# Changing an antibody Fv against an HTH arsR-type domain-containing protein

The target was an HTH arsR-type domain-containing protein from Pseudomonadota.

Target sequence (possibly a single domain): MDEIFSKCDEATKFLKSFSNQNRLIILCCILDQKRNVTEITQLTGLPQASVSNQLALLRENKLIDCEKRHRERLYYIADPRVLEIMQLLHKFFCQ

Starting Fv, numbered sequentially along the heavy (H:) and light (L:) chains: VH: QVQLVQSGAEVKKPGASVKVSCKASGYTFTKYFIHWVRQAPGQGLEWMGRIYNKNGSTKYAPRLQDRVTMTRDTSTSTVYMELSSLRSEDTAVYYCARSKNDFGYWFDYWGQGTTVTVSS VL: DVVMTQSPLSLPVTLGQPASISCKSSQSLEMFRGRNLLNWFQQRPGQSPRRLIYEASNRDSGVPDRFSGSGSGTDFTLKISRVEAEDVGVYYCMQYLETPATFGQGTRLEIK

Structure prediction before any mutation:
Amino acid sequence: MDEIFSKCDEATKFLKSFSNQNRLIILCCILDQKRNVTEITQLTGLPQASVSNQLALLRENKLIDCEKRHRERLYYIADPRVLEIMQLLHKFFCQ
Amino acid sequence: QVQLVQSGAEVKKPGASVKVSCKASGYTFTKYFIHWVRQAPGQGLEWMGRIYNKNGSTKYAPRLQDRVTMTRDTSTSTVYMELSSLRSEDTAVYYCARSKNDFGYWFDYWGQGTTVTVSS
Amino acid sequence: DVVMTQSPLSLPVTLGQPASISCKSSQSLEMFRGRNLLNWFQQRPGQSPRRLIYEASNRDSGVPDRFSGSGSGTDFTLKISRVEAEDVGVYYCMQYLETPATFGQGTRLEIK
């Protein structure tokens, strides 16, 4: 198998994580602070089940992770490439 | 041009309540949080809580959550912080400061401060 | 809560000489490589705090270049290369990685 084909599949999978409005909004909520699911739900106004599902997808793809603090899970950005993509999107659409 | 202007000094007795305002101008009010931070005389800074101006979502410091309430009025771009059941240890300067879920926007601007004195 | 510890708490300095303030956190403030969620503030006598440095090392617009921030993880430093009379005040570090946001105790800079 050509190394280029393997890299394309990996890159496509990574980019698909950003192709959802709700996932982008959720990522924005944790750029500057670790947050639990309740706070993300309150800030985004999305249904908690939708937020939980999107967080699970982002975590499955290793873009975010969580840590247990007392009796809550705090979500945070785990892949530094997420920052670069979000900065690029901000440059293109929010300047 | 970004400006946070707070209401004037207050003198209160123990057991009373105080309501401090913070009026924002020069930016899109609903894209930001307003936080409240207080400073007792000769002491450091203590975070009290914050409100998200778009939808009014609040989070308070656990020590204060039974006594503090934050609200906002989007039509006047104003946030209010109310502290009830005042005690002498609540004597402090109360500051508002803004943040946003983005890079470089945490407490880039502060209000001028509001002195609240609680005395018997 | 994340505990922020500053040293020294009192810093007398001769005009024109350098000053250095340490800030240590009870846990890492790095969210991912290169980003540390720590700000530095200056509070001049009788004034509200003013942000000097954001994300450990980025100087705000209008802040003189004699101020610089450095460090990562749990250890951070604010440096003033040549102290001027207008630099008198109290300096605070703050973390905002986790709620509640927490501040160091403050470092009072004075001219001796």

All structures and binding changes came from a model's predictions for each variant, not from measurements.

## Trial 1: H:F103P and L:F32I

Two phenylalanines were replaced: H:Phe103, which lay against the target's Leu31, Leu83 and Gln87, and L:Phe32, which covered its Ile77, Pro80 and Leu83.

Predicted binding was far weaker, and the starting design remained the current lead. The variant could not be placed reliably on the target. Proline restricts the backbone and may have distorted CDR-H3, although neither change was tested alone.

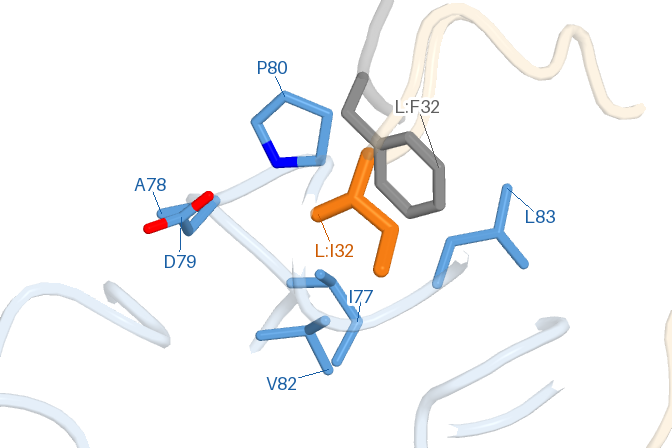
L:F32I overlaid on the earlier pose, with the old side chain gray, the new one orange, and target residues including Ile77, Pro80 and Leu83 blue. The close-ups each come from a single predicted structure, whose polar contacts are dashed; some don't hold up in repeat predictions, and the text doesn't count them.

## Trial 2: H:Y52W, H:W106R and L:E55K

H:Tyr52 rested on target Leu43, and H:Trp106 on target Asp32 and Gln33. L:Glu55 held a negative charge near that same aspartate.

The combination was expected to reduce affinity sharply and was dropped. No dependable complex emerged. Positive charges might seem suited to an aspartate, but losing the broad H:Trp106 ring or enlarging H:Tyr52 perhaps outweighed any attraction.

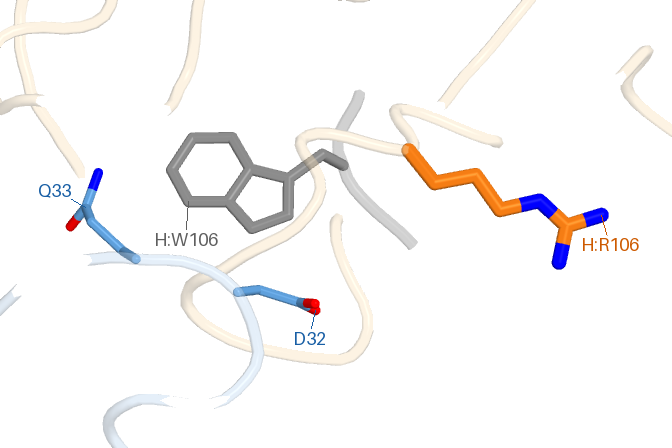
H:W106R overlaid on the earlier pose beside target Asp32 and Gln33.

## Trial 3: H:D102T and L:F32S

H:Asp102 hydrogen-bonded through its backbone to target Asp32, while L:Phe32 lay across target Ile77, Pro80 and Leu83.

Predicted binding was stronger, making this variant the current lead. Threonine kept the backbone bond and added packing against target His90, while serine still touched Ile77 and Pro80. The added contact, a better fit for a small CDR-L1 residue, or both could have helped.

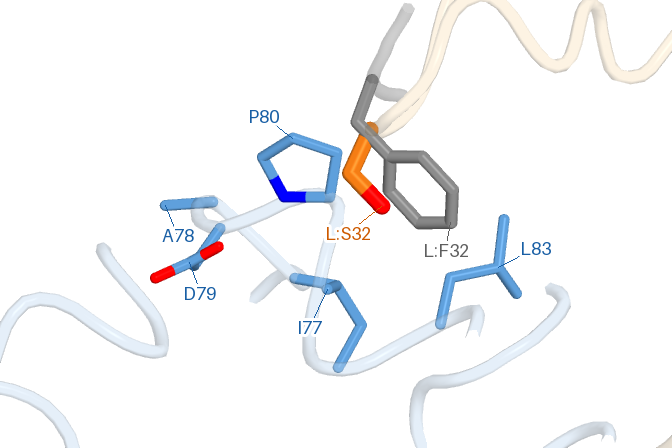
L:F32S near target Ile77, Pro80 and Leu83.

## Trial 4: L:M31V and L:Y96T

L:Met31 reached target Gln33, Tyr76 and Ile77, and the backbone of L:Tyr96 bonded to Gln33.

Shortening both was predicted to diminish binding, so neither change was kept. Threonine preserved the backbone bond, but valine only grazed target Ile77 and Leu83, and H:Asn55 lost a hydrogen bond to target Leu43. Valine probably lacked methionine's reach.

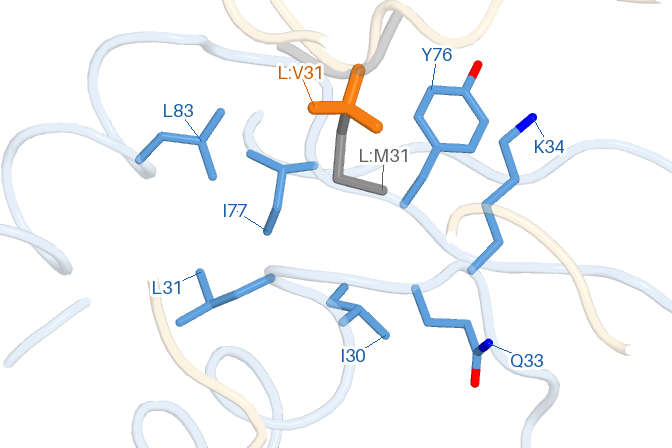
L:M31V with target Gln33, Tyr76, Ile77 and Leu83.

## Trial 5: H:N101I and L:M31F

H:Asn101 formed a hydrogen bond with target Arg35, and L:Met31 sat against target Gln33, Tyr76 and Ile77.

Predicted binding weakened, and the current lead stood. Isoleucine met target Cys29 and Leu43, while phenylalanine settled along target Leu31 to Lys34. H:Thr102 traded its partners for others, and H:Trp106 left target Asp32, suggesting that the new side chains fitted only by rearranging CDR-H3.

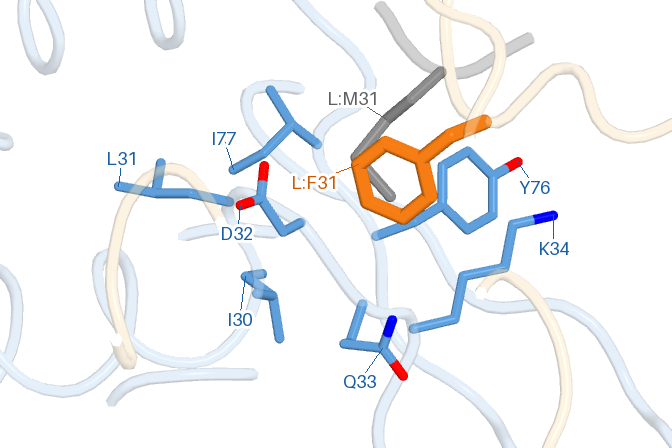
L:M31F beside target Leu31 to Lys34, Tyr76 and Ile77.

## Trial 6: H:F103L and L:S32I

In the current lead, H:Phe103 spanned target Leu31, Leu83, Met86, Gln87 and His90. L:Ser32 touched target Ile77 and Pro80.

The pair was expected to reduce affinity and was set aside. Isoleucine added contacts with target Ala78 and Leu83, but leucine retained only Gln87, and the salt bridge from H:Lys59 to target Glu39 disappeared. The extra light-chain packing apparently did not repay those losses.

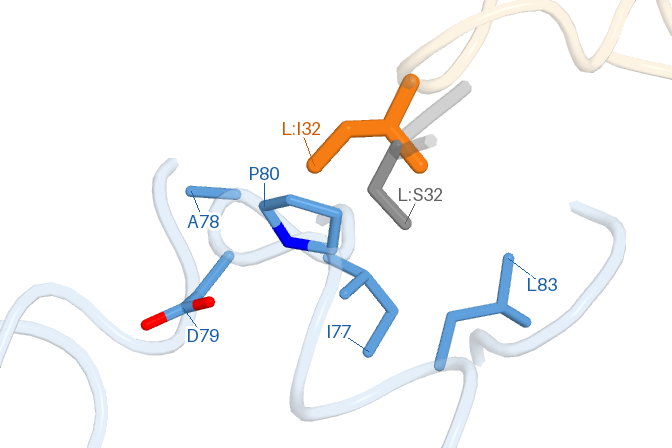
L:S32I with target Ile77, Ala78, Pro80 and Leu83.

## Trial 7: H:Y52W, H:F103I and L:Y96V

Three aromatics changed: H:Tyr52 on target Leu43, H:Phe103 on the patch around target Met86, and L:Tyr96, whose backbone bonded to target Gln33.

Predicted binding was weaker, leaving the current lead in place. Tryptophan added a hydrogen bond to the Leu43 backbone, and valine kept the Gln33 bond. Isoleucine reached only target Leu83 and Gln87, and L:Ser32 lost target Pro80. Residues that branch next to the backbone may have suited these loops poorly.

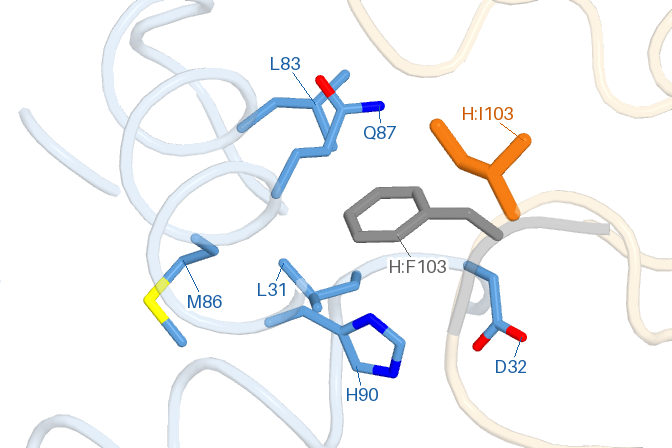
H:F103I among target Leu31, Leu83, Met86, Gln87 and His90.

## Trial 8: H:S57R, H:N101E and L:R35K

H:Ser57 skimmed target Gln42 and Leu43, and H:Asn101 bonded to target Arg35. The binder's own L:Arg35 made a salt bridge with target Asp32, bonded to the Leu31 backbone and leaned on Leu83.

These changes were predicted to diminish binding greatly and were discarded. The modelled arrangement was too uncertain to read. Possibly glutamate came too near target Asp32, or arginine crowded the edge of CDR-H2.

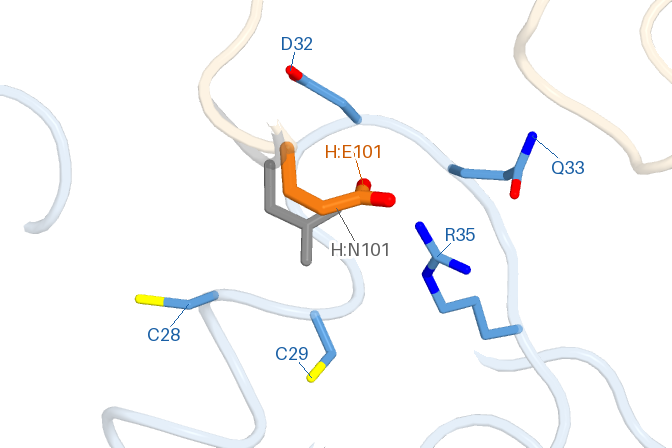
H:N101E overlaid on the earlier pose near target Cys28, Cys29, Asp32 and Arg35.

## Trial 9: H:N101L and H:T102D

H:Asn101, bonded to target Arg35, became leucine. H:Thr102, which contacted target Asp32 and His90, returned to aspartate.

The pair was expected to enhance affinity and joined L:F32S in the current lead. Leucine nestled against target Cys28 and Cys29, and aspartate hydrogen-bonded to His90. Target Asp32 gained a bond from H:Trp106 and no longer sat near L:Glu55, though it lost its salt bridge with L:Arg35. Covering the fairly nonpolar cysteines and giving histidine a polar partner may both have contributed.

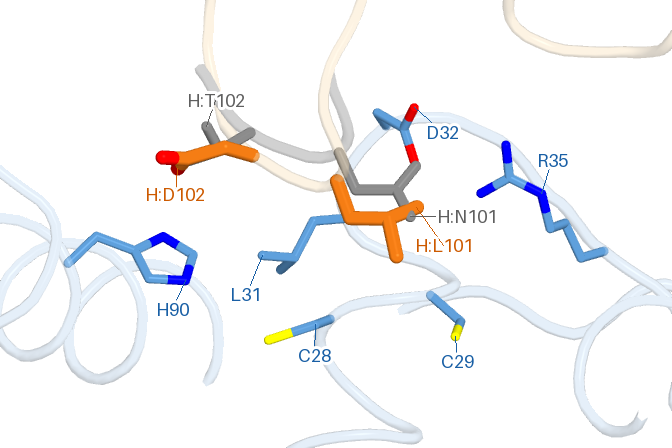
H:N101L and H:T102D with target Cys28, Cys29, Asp32 and His90.

## Trial 10: H:L101I and L:T99L

H:Leu101 covered target Cys28 and Cys29, while L:Thr99 hydrogen-bonded to target Gln33.

Predicted binding was much weaker, and the current lead was retained. With no trustworthy complex, the cause stayed open. Isoleucine branches earlier than leucine and may have fitted badly, or L:Leu99 may have been too bulky and nonpolar beside Gln33.

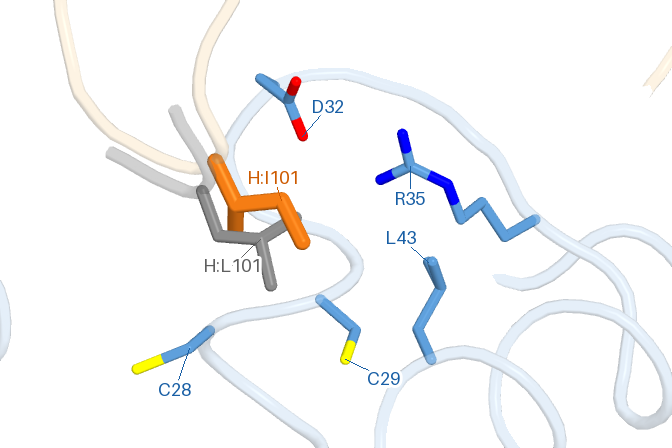
H:L101I near target Cys28, Cys29 and Leu43.

## Trial 11: H:S57R and L:E98D

H:Ser57 lightly brushed target Gln42 and Leu43. L:Glu98 formed a salt bridge with target Arg69, touched Leu74 and lay near the like-charged Glu67.

The variant was rejected, as its changes were expected to reduce affinity severely. Its placement was unresolved. The shorter aspartate might have fallen short of Arg69, but H:S57R had also accompanied the large loss in trial 8.

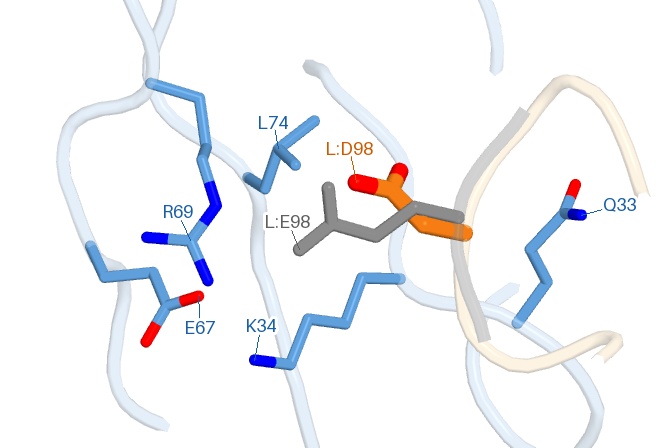
L:E98D overlaid on the earlier pose with target Lys34, Glu67, Arg69 and Leu74.

## Trial 12: H:F103S and L:L97I

H:Phe103 occupied its broad patch around target Leu83 and Met86. L:Leu97 lay against target Lys34, their backbones hydrogen-bonded.

Predicted binding was essentially unchanged, and the current lead stayed. Isoleucine preserved the Lys34 interactions, whereas serine touched only target Asp32. A new salt bridge from L:Arg33 to target Glu84 may have compensated. The phenylalanine ring therefore seemed dispensable in this setting.

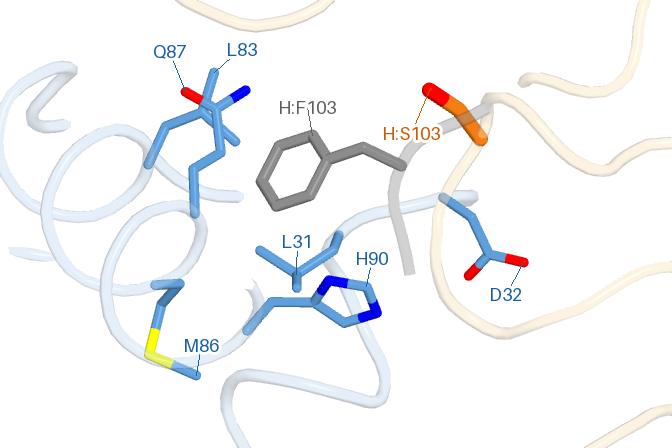
H:F103S with target Asp32, Leu83, Met86 and Gln87.

## Trial 13: H:F33D and H:Y52F

H:Phe33 and H:Tyr52 both pressed against target Leu43.

Replacing them was predicted to diminish binding steeply, and neither change was carried forward. H:Phe52 still met Leu43, but H:Asp33 found no stable partner, and H:Phe103 lost target His90. Putting a charge beside the hydrophobic leucine was the likelier cause.

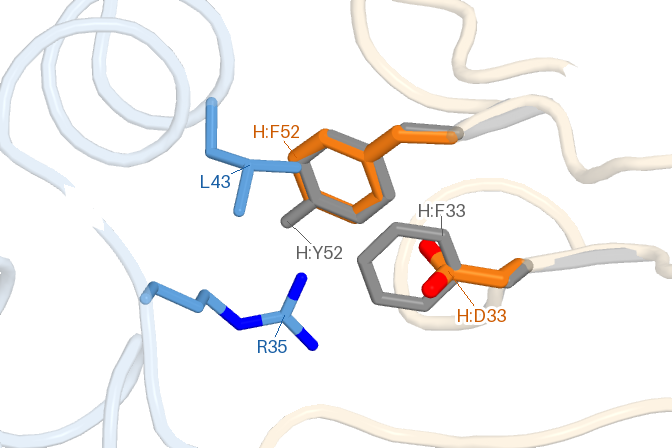
H:F33D and H:Y52F beside target Arg35 and Leu43.

## Trial 14: H:W106S and L:S32G

H:Trp106 covered target Asp32 and Gln33 and hydrogen-bonded to the former. L:Ser32 now touched target Leu83.

With both residues smaller, predicted binding was weaker, so the current lead held. Glycine made a backbone bond with target Ile77, but H:Ser106 had no lasting contact, and L:Tyr96 lost its bond to Gln33. Removing the large ring plausibly left that target loop less supported.

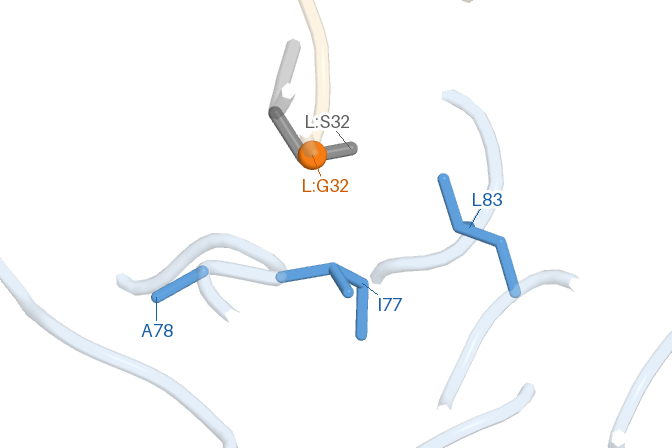
L:S32G near target Ile77, Ala78 and Leu83.

## Trial 15: H:N55E, H:S57N and L:Y96W

H:Asn55 bonded to the backbone of target Gln42 and Leu43, which H:Ser57 scarcely reached. L:Tyr96 rested on target Asp32 and bonded to Gln33.

Predicted binding fell far below that of the current lead, which was kept. No reliable binding geometry was found. Charged glutamate cannot donate hydrogen bonds as asparagine does, and tryptophan may have been too large, but either explanation was tentative.

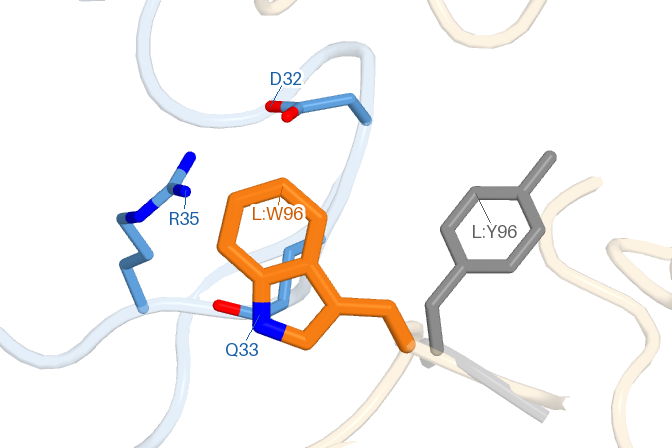
L:Y96W overlaid on the earlier pose beside target Asp32, Gln33 and Arg35.

## Trial 16: H:R50M, H:L101I and H:D102N

H:Arg50 paired with target Glu39, despite lying near target Arg35. H:Leu101 covered target Cys28 and Cys29, and H:Asp102 bonded to His90.

Together the changes were expected to reduce affinity greatly and were dropped. New contacts could not be assigned. Removing the salt bridge may have mattered, and H:Ile101 again appeared in a variant with weaker predicted binding.

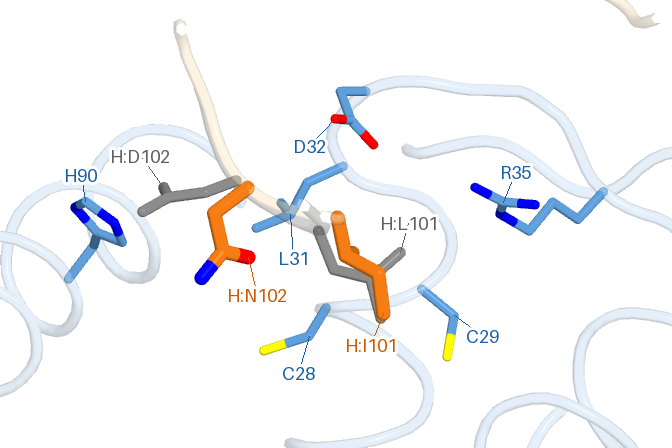
H:L101I and H:D102N with target Cys28, Cys29 and His90.

## Trial 17: L:M31Y and L:L37R

L:Met31 touched target Gln33, Lys34 and Tyr76, while L:Leu37 rested on target Asp32.

Predicted binding was weaker, and the variant was not adopted. Tyrosine bonded to the backbone of target Ile30 and Ile77, and arginine made backbone contacts and a salt bridge with Asp32. However, H:Trp106 lost Asp32, L:Glu55 again lay near that like charge, and H:Phe103 lost target Leu83. The new bonds seemingly came at the expense of existing interactions.

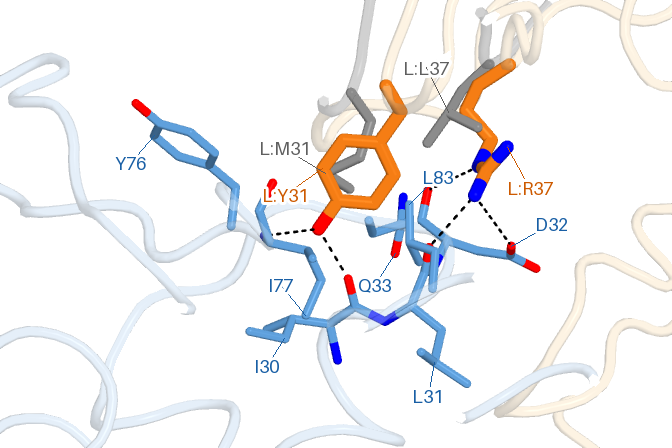
L:M31Y and L:L37R among target Ile30, Leu31, Asp32 and Ile77.

## Trial 18: H:W106Y, L:R35Y and L:T99N

H:Trp106 engaged target Asp32 and Gln33. L:Arg35 bonded to the backbone of target Leu31 and lay against Leu83, and L:Thr99 bonded to Gln33.

This set was predicted to boost binding and became the current lead. L:Tyr35 kept both of arginine's interactions, while H:Tyr106 and L:Asn99 made only glancing contact. L:Ser32 gained target Ala78, but other contacts lapsed, including H:Phe103 with target His90. The contacts did not explain the gain, though a stiffer tyrosine might have done arginine's job at less entropic cost.

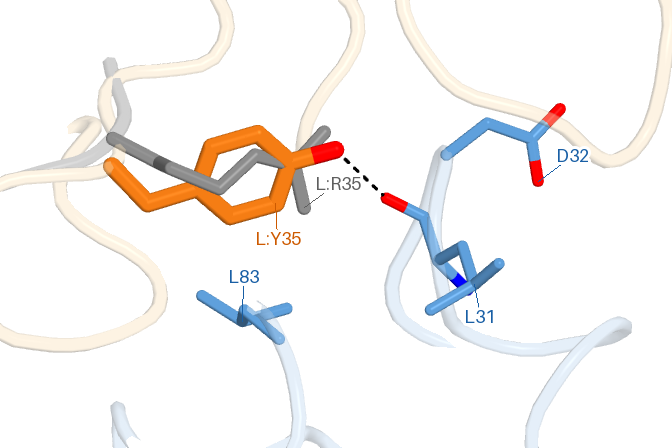
L:R35Y with target Leu31, Asp32 and Leu83.

## The resulting design

The best design overall came from trial 18: VH: QVQLVQSGAEVKKPGASVKVSCKASGYTFTKYFIHWVRQAPGQGLEWMGRIYNKNGSTKYAPRLQDRVTMTRDTSTSTVYMELSSLRSEDTAVYYCARSKLDFGYYFDYWGQGTTVTVSS VL: DVVMTQSPLSLPVTLGQPASISCKSSQSLEMSRGYNLLNWFQQRPGQSPRRLIYEASNRDSGVPDRFSGSGSGTDFTLKISRVEAEDVGVYYCMQYLENPATFGQGTRLEIK

It differed from the start by H:N101L, H:W106Y, L:F32S, L:R35Y and L:T99N. Its interface was modelled with confidence, and its predicted binding was far stronger.

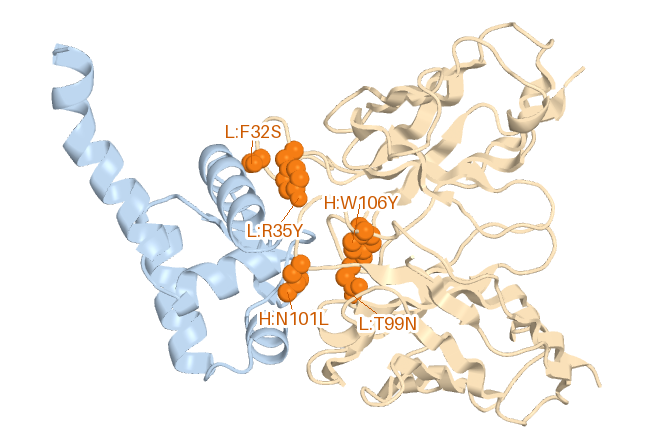
The whole final complex, with the target pale blue, the binder pale orange and side chains that differ from the start as orange spheres.

## What the target favored in a binder

Because changes always came in groups, preferences at single positions remained inferences. The predictions favored hydrophobic cover on the target's helices: H:Leu101 on Cys28 and Cys29, and the rings of H:Phe33 and H:Tyr52 on Leu43. H:Phe103 covered the patch around target Leu83, although serine was tolerated there in one pairing.

Polar anchors completed the site. H:Arg50 and H:Lys59 met target Glu39, H:Asn55 the Gln42 backbone, H:Asp102 His90, and L:Glu98 Lys34 and Arg69. Along the target loop from Leu31 to Lys34, the predictions favored flexible L:Met31, hydrogen-bonding L:Tyr35, an aromatic at H:106, and backbone bonds from L:Tyr96 and L:Leu97. Small L:Ser32 suited the surface near target Pro80.

The predictions argued against isoleucine at H:101, proline at H:103, aspartate at H:33, arginine at H:57, and changes that gained contacts by displacing established ones.